# Side-chain preferences at a nanobody interface with a peptidyl-prolyl cis-trans isomerase

Target, a peptidyl-prolyl cis-trans isomerase: MSTTTTESGLQYEDTKVGEGAEAKAGTPVTVHYTGWLRNDDGTQGAKFDSSKDRNDPFQFNLGAGQVIRGWDEGVQGMKVGGQRRLTIPASLGYGARGAGGVIPPNATLIFDVELLAV

Starting binder, a nanobody (VHH): QVQLQESGGGLVQPGSSLRLSCAASGFTKRPAFDHWVRQAPGKGPEWVSIISSSGGRTNYATSVKGRFSISRDNPSKTLYLQMNSLRPEDSAVYYCARIHSTVKVYDDLDGFDYRGQGTQVTVSS

Modelled complex:
Amino acid sequence: MSTTTTESGLQYEDTKVGEGAEAKAGTPVTVHYTGWLRNDDGTQGAKFDSSKDRNDPFQFNLGAGQVIRGWDEGVQGMKVGGQRRLTIPASLGYGARGAGGVIPPNATLIFDVELLAV
Amino acid sequence: QVQLQESGGGLVQPGSSLRLSCAASGFTKRPAFDHWVRQAPGKGPEWVSIISSSGGRTNYATSVKGRFSISRDNPSKTLYLQMNSLRPEDSAVYYCARIHSTVKVYDDLDGFDYRGQGTQVTVSS
């Protein structure tokens, strides 16, 4: 539907609104995700990771700094069964440092996140 | 219990080659990436090479590109680093390391879910 841009610069779009429990800070959540680098023209670039490729749902404590800031902000408010696309500027991702050989410096990231459980 | 075990290090002359191996055991989940990381005395750790779980994506630090080659054999659960044209500055303890998700932020200095004990490579004389 439409893309929301937050004050931090995070962009998100619910591609499917879930009908289950809401993901709130302070709770563990379980997701599937796929991540891509964003090309300079704004299109989806190279895939760098996917929990689906490993058949391994990923669990973390939401809002606890266990994941990059764009995730701690962007997963909040999703409902179980929902899917959300996150566009994460480098300031909310890996910054100028990047992630050793996987994420280049100053990269903007695109994620599709599916909330499986809370 | 899970384990990563490196082998293949040794003392060699400049210009020599070595092949490091890393055997993984006990893991029930596939990694996002496996890495070779090295640490020379008195220096911080330096990532050397990275490979995706499928083996289809690889990358190298600039200091080793063109000389080192990372590979994996998924049936035997073994990661390799072929090191050619070795130089004295390649001397370090080499570790294999594994991450299961790229988005996780790690508190420790290693930045990995798992790391082996390391194997010493010394390039001298």
């Amino acid at each position: 539907m439409s893309t929301t841009t937050t004050e931090s610069g995070l962009q998100y779009e619910d591609t499917k609104v879930g009908e289950g429990a809401e993901a709130k800070a302070g709770t563990p959540v379980t997701v599937h995700y796929t991540g891509w680098l964003r090309n300079d023209d704004g299109t989806q670039g190279a895939k760098f990771d996917s929990s689906k490729d490993r058949n391994d749902p990923f669990q973390f404590n939401l809002g606890a700094g266990q994941v990059i800031r764009g995730w701690d902000e962007g997963v909040q408010g999703m409902k179980v069964g929902g899917q959300r696309r996150l566009t994460i500027p480098a300031s909310l991702g890996y910054g100028a440092r990047g992630a050793g050989g996987v994420i280049p410096p100053n990269a903007t990231l695109i994620f599709d996140v599916e909330l499986l459980a809370v | 219990q899970v384990q990563l075990q490196e082998s293949g290090g040794g003392l060699v002359q400049p210009g020599s080659s070595l092949r490091l191996s890393c055997a993984a055991s006990g893991f029930t989940k596939r990694p996002a990436f496996d890495h070779w990381v090295r640490q020379a005395p008195g220096k911080g750790p330096e990532w050397v090479s990275i490979i995706s779980s499928s083996g289809g994506r690889t990358n190298y630090a600039t200091s080793v590109k063109g000389r080192f080659s990372i590979s994996r054999d998924n049936p035997s659960k073994t990661l390799y680093l072929q090191m050619n044209s070795l130089r004295p500055e390649d001397s370090a303890v080499y570790y294999c390391a594994r991450i299961h998700s790229t988005v996780k932020v790690y508190d420790d200095l290693d930045g990995f879910d798992y790391r082996g004990q390391g194997t010493q490579v010394t390039v001298s004389s």

The site centers on a hydrophobic pocket formed by target Y33, F58, V67, I68, W71, Y94 and F111. Around it lie target F48, a charged rim carrying D49, R54 and D56, and a loop running from R97 to V102. The binder's CDR3 reaches into the pocket, CDR1 meets the rim, and CDR2 and framework residues rest against the loop.

All structures and binding effects described here are predicted, not measured. Numbering is sequential along each chain and follows no antibody scheme. Each round edits the binder and is compared with the template, the best design up to that point.

## CDR3 in and beside the pocket

Round 1 changes V to A at position 103. The valine sits against target F58, W71 and F111, and its backbone hydrogen-bonds to that of target I68. The edit is computed to be strongly unfavorable. No reliable binding arrangement emerges, probably because alanine leaves too much of the pocket empty.

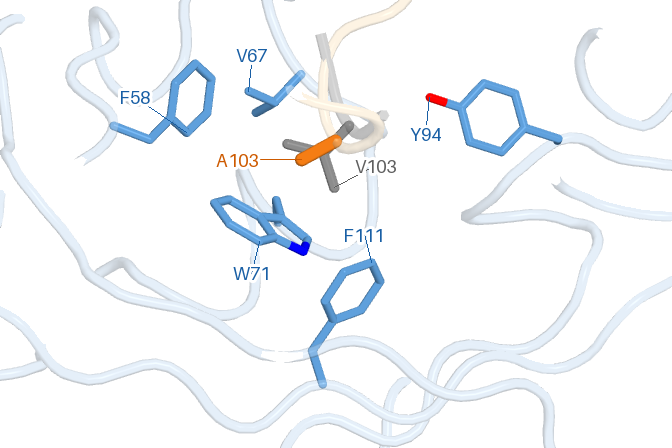
V to A at binder position 103, with the old side chain in gray, the new one in orange, and target residues including F58, W71 and F111 in blue. In every panel, a dashed line is a polar contact in that particular model; a bond that most other predictions lack is treated as absent in the text.

Round 2 changes S to Y at position 101, where serine hydrogen-bonds to target Y33 and contacts target F58. This is computed to be favorable, and the variant becomes the template. Tyrosine keeps the F58 contact while touching and hydrogen-bonding to target D56, and the backbone of binder T102 gains a bond to target Y33. The longer side chain appears to bridge the aromatic wall and the acidic rim.

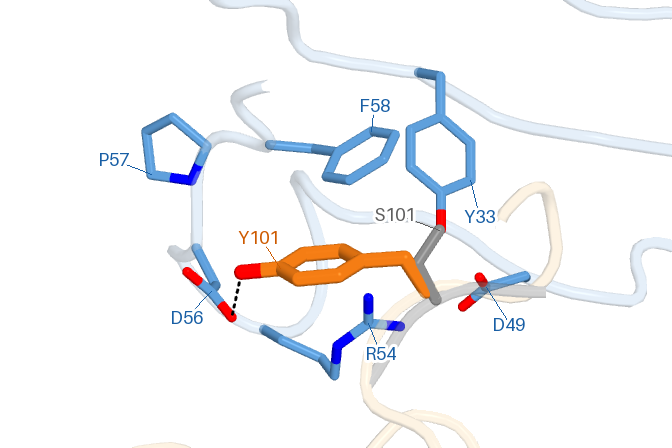
S to Y at position 101, with target Y33, D56 and F58.

Round 3 changes Y to K at position 101, replacing the ring that spans target D56 and F58. The result is computed to be strongly unfavorable, and the complex cannot be modelled with confidence. A positive charge near the aspartate seems a poor substitute for a rigid, hydroxyl-bearing ring.

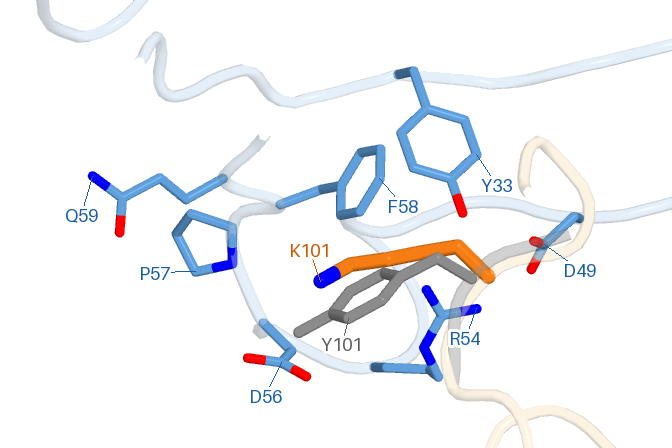
Y to K at position 101, with target R54, D56 and F58.

Round 4 changes T to Y at position 102. Threonine lies against target F48 and D49, hydrogen-bonding to D49 through its side chain and to target Y33, D49 and Y94 through its backbone. The substitution is computed to be highly unfavorable. Tyrosine contacts target F48, A99 and V102, but loses the side-chain bond to D49 and the backbone bond to Y33. The new packing apparently cannot repay those polar contacts.

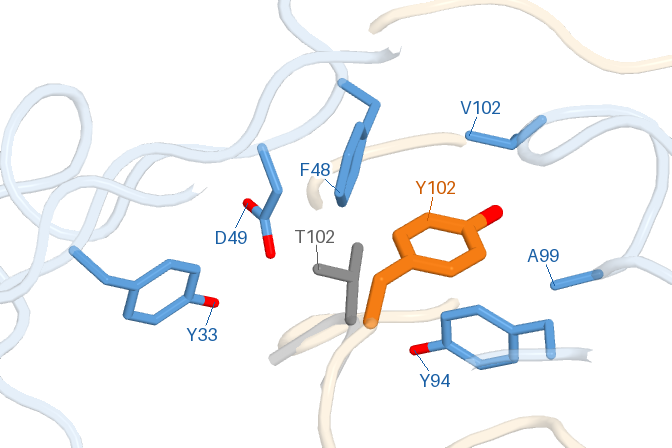
T to Y at position 102, with target F48, D49, A99 and V102.

## The charged rim and the adjoining pocket

Round 5 changes K to I at position 29, whose lysine forms a salt bridge with target D56. The edit is computed to be unfavorable. Isoleucine still touches D56, so the missing charge pair is the likely cost.

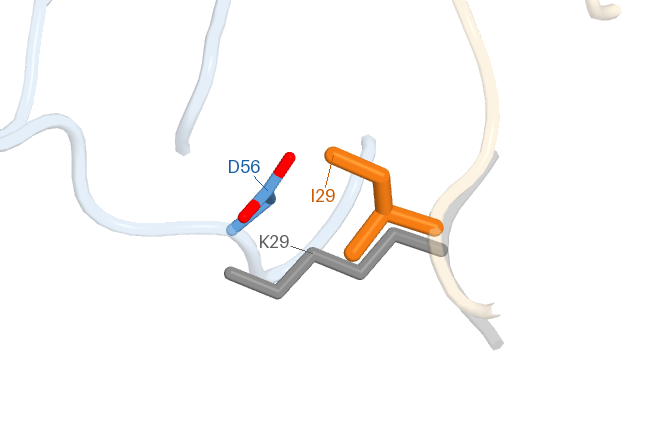
K to I at position 29, with target D56.

Round 6 combines P to Y at position 31 with V to I at position 103. The proline only grazes target R54, while the valine occupies the aromatic pocket. Together they are computed to be unfavorable edits. Binder Y31 remains peripheral, and I103 keeps the valine's contacts and adds target V67. These contacts do not explain the decline.

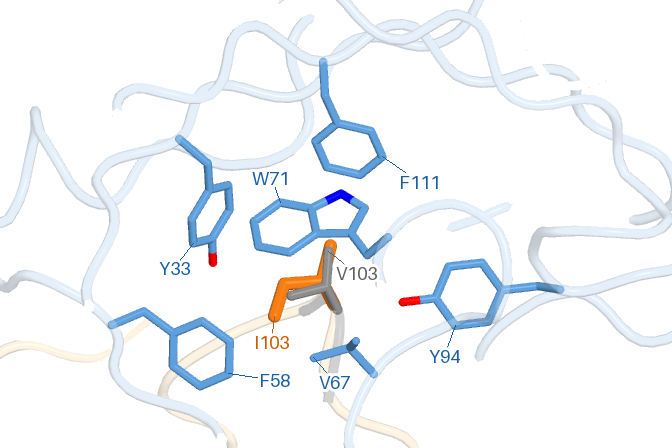
V to I at position 103, with target F58, V67, W71 and F111.

Round 7 changes T to G at position 102, removing the side chain that meets target F48 and D49. Its computed effect is strongly unfavorable, with no dependable placement of the binder. Glycine lacks the hydroxyl that bonds to D49 and may also loosen the loop.

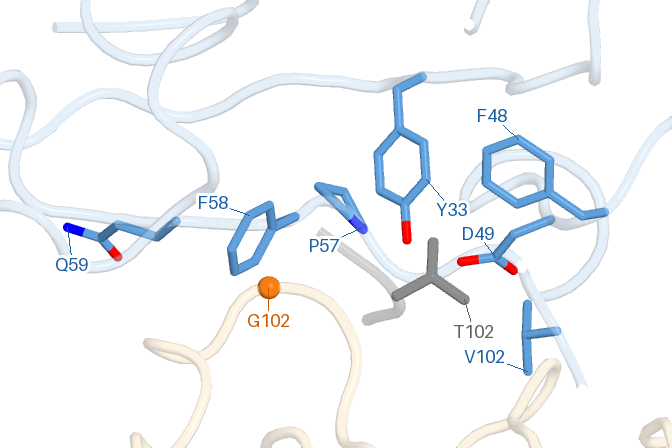
T to G at position 102, overlaid on the template's pose, with target Y33, F48 and D49.

Round 8 changes K to N at position 29 and P to Q at position 31. The old residues respectively pair with target D56 and brush target R54. This combination is computed to be highly unfavorable and leaves the binding geometry uncertain. Loss of the salt bridge may contribute, as may greater flexibility without proline.

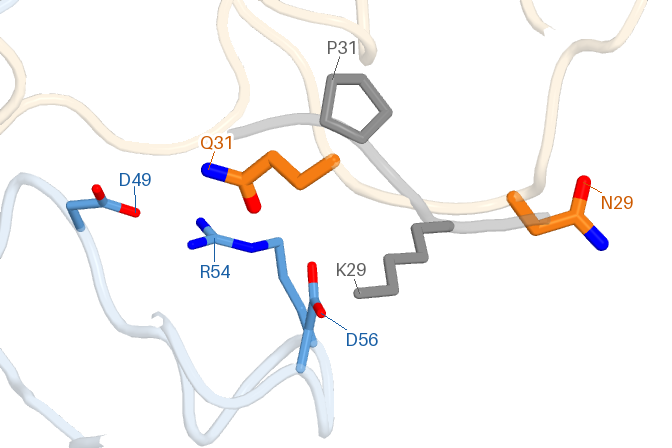
K to N at position 29 and P to Q at position 31, with target D49, R54 and D56.

Round 9 changes R to S at position 30 and Y to S at position 101. Arginine bonds to the backbone of target D53 and leans on target R54, while tyrosine engages target D56 and F58. The pair is computed to be unfavorable. Binder S30 scarcely reaches the rim, S101 resumes its original contacts, and T102 loses its backbone bond to target Y33. Undoing round 2 probably explains at least part of the loss.

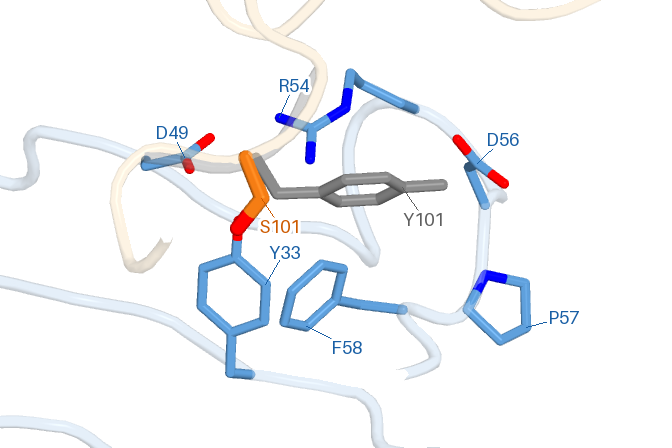
Y to S at position 101, with target Y33, D56 and F58.

## The flanking loop, pocket and rim

Round 10 changes F to H at position 33 and R to F at position 57. The phenylalanine contacts target V102, and in this template the arginine only skims target K47, F48 and V102. The computed outcome is unfavorable. Both new residues touch target V102, while binder H33 and W47 gain bonds to the backbones of target F48 and G100, respectively. The contacts offer no clear reason for the loss.

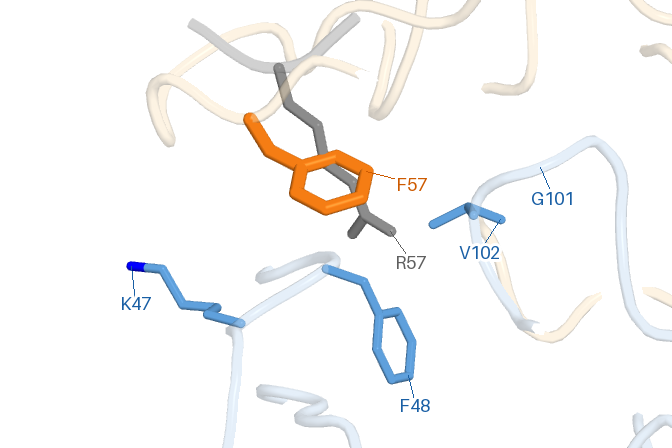
R to F at position 57, with target K47, F48 and V102.

Round 11 changes V to L at position 103 and D to T at position 107. Valine nestles among target F58, W71 and F111, and aspartate has marginal contact with target R97. These edits are computed to be strongly unfavorable, yielding no trustworthy complex. Leucine may fit the pocket poorly, but its effect is not isolated.

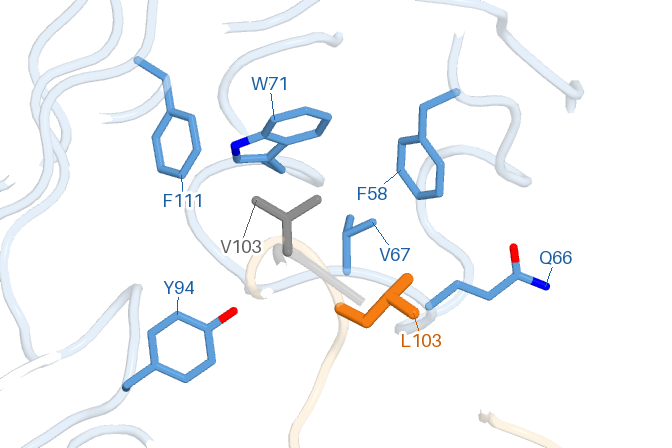
V to L at position 103, with target F58, W71 and F111.

Round 12 changes K to Y at position 29, the salt-bridge partner of target D56. Tyrosine here is computed to be highly unfavorable. It finds no lasting contact, and binder R30 leaves target D53 and R54 to pair with D56. Binder T102 also loses its bond to target Y33. Despite some new packing elsewhere, the rearranged rim appears to be a poor trade.

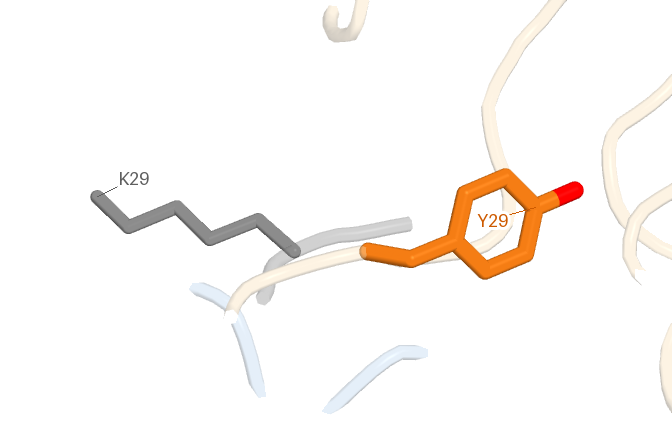
K to Y at position 29, with the old binder overlaid on the new pose and no target residue near enough to draw.

## The pocket edge and surrounding contacts

Round 13 changes I to L at position 50 and Y to K at position 101. Isoleucine lightly touches target G100, G101 and V102, and tyrosine spans target D56 and F58. The variant is computed to be strongly unfavorable and has no well-defined placement. Lysine alone does comparable harm in round 3, so little can be inferred about the leucine.

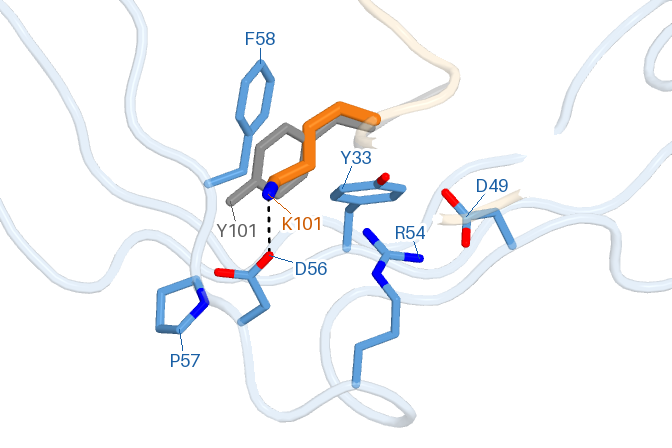
Y to K at position 101, with target Y33, D56 and F58.

Round 14 changes Y to L at position 101, again opposite target D56 and F58. The edit is computed to be highly unfavorable, and no convincing complex results. Leucine cannot make a side-chain hydrogen bond, which suggests that hydrophobic bulk is insufficient here.

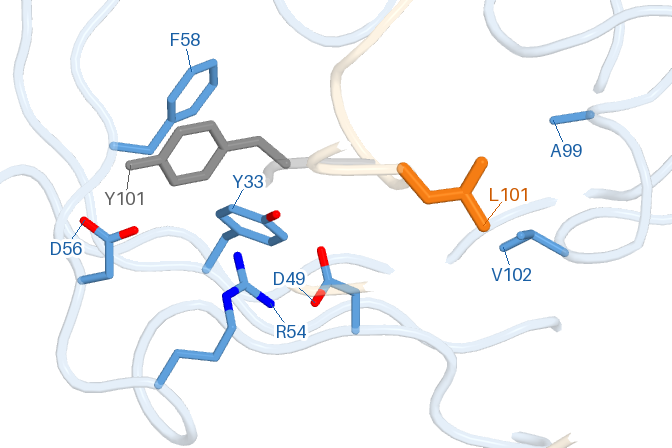
Y to L at position 101, overlaid on the template's pose, with target Y33, D56 and F58.

Round 15 changes Y to F at position 101 and D to E at position 107. The tyrosine hydrogen-bonds to target D56, and the aspartate grazes target R97. The computed effect is strongly unfavorable, with the binding mode unresolved. Losing the hydroxyl is a plausible cause, although the glutamate may share responsibility.

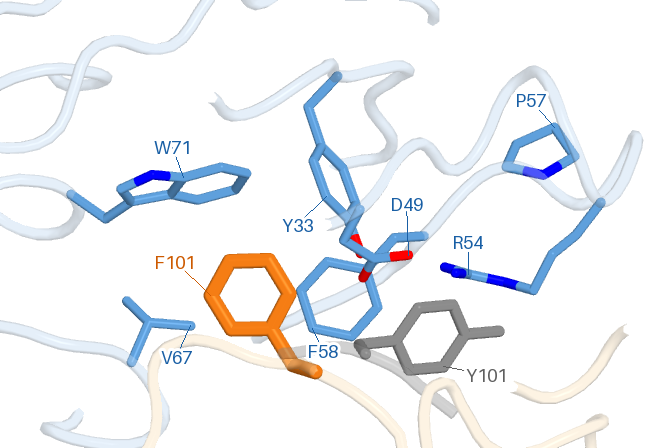
Y to F at position 101, with target Y33, R54 and F58.

Round 16 changes K to R at position 29 and A to K at position 32. The original lysine pairs with target D56, while alanine just reaches target D49 and R54. Jointly, the edits are computed to be highly unfavorable, and the model is too uncertain to assign contacts. Since arginine preserves the charge, its shape or crowding at position 32 may be responsible.

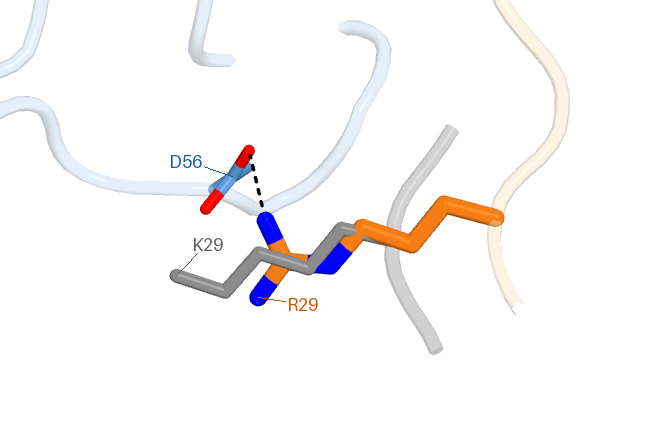
K to R at position 29, with target D56.

Round 17 changes F to D at position 33 and Y to R at position 101. The first ring rests on target V102, the second on target D56 and F58. This pairing is computed to be strongly unfavorable and gives no reliable structure. Exchanging both rings for charged groups probably sacrifices useful packing.

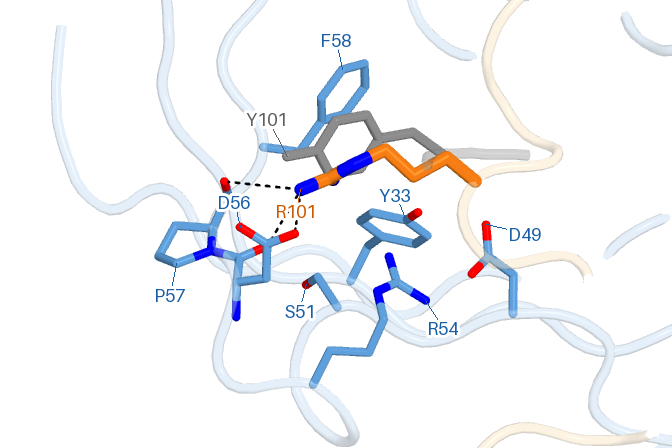
Y to R at position 101, with target D49, D56 and F58.

Round 18 changes F to Y at position 33 and V to T at position 103. Phenylalanine contacts target V102, and valine contacts target F58, W71 and F111. The combination is computed to be favorable, and both edits are kept. Binder Y33 retains target V102, adds contact with target F48 and hydrogen-bonds to the F48 backbone. Binder T103 trades target F58 for target Y33 while keeping the other pocket contacts.

Nearby, binder K104 gains a backbone bond to target Y94, binder Y106 meets target A99, and binder D107 forms a salt bridge with target R97. Binder V105 lets go of target Q66. The added hydrogen bond at position 33 and a resettled CDR3 may both help, but neither edit can be credited alone.

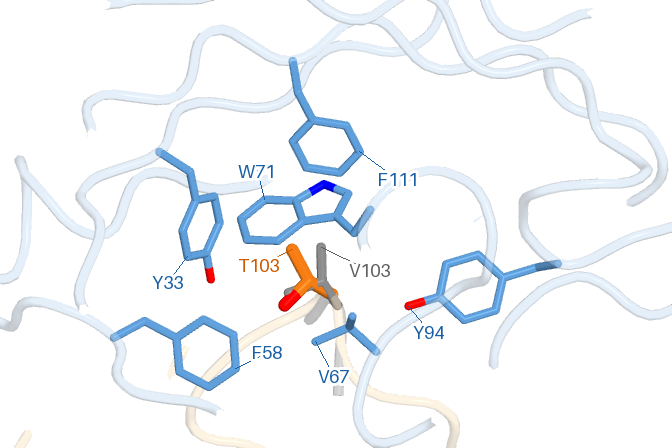
V to T at position 103, with target Y33, W71, Y94 and F111.

## The interface as a whole

The best design comes from round 18 and carries F to Y at position 33, S to Y at position 101 and V to T at position 103. It is computed to be far more favorable than the start, with a confidently predicted interface.

Final binder: QVQLQESGGGLVQPGSSLRLSCAASGFTKRPAYDHWVRQAPGKGPEWVSIISSSGGRTNYATSVKGRFSISRDNPSKTLYLQMNSLRPEDSAVYYCARIHYTTKVYDDLDGFDYRGQGTQVTVSS

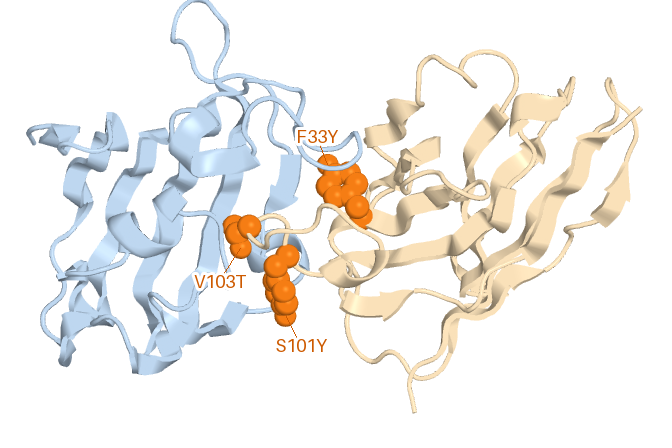
The final complex, with the target in pale blue, the binder in pale orange and side chains that differ from the start as orange spheres.

The predictions favor an interface built around binder positions 101 to 103. Position 101 does best with tyrosine, whose ring and hydroxyl engage target F58 and D56. Position 102 favors threonine, a compact hydrogen-bonding partner for target D49. Position 103 suits a small, beta-branched residue: valine, or threonine when accompanied by tyrosine at position 33. At the rim, they favor lysine at position 29 opposite target D56, and the best design also retains binder R30 and D107.

The same predictions argue against alanine at 103, glycine or tyrosine at 102, lysine or leucine at 101, and uncharged residues at 29. Larger side chains at 103 also look unpromising, though they are tested only alongside other edits.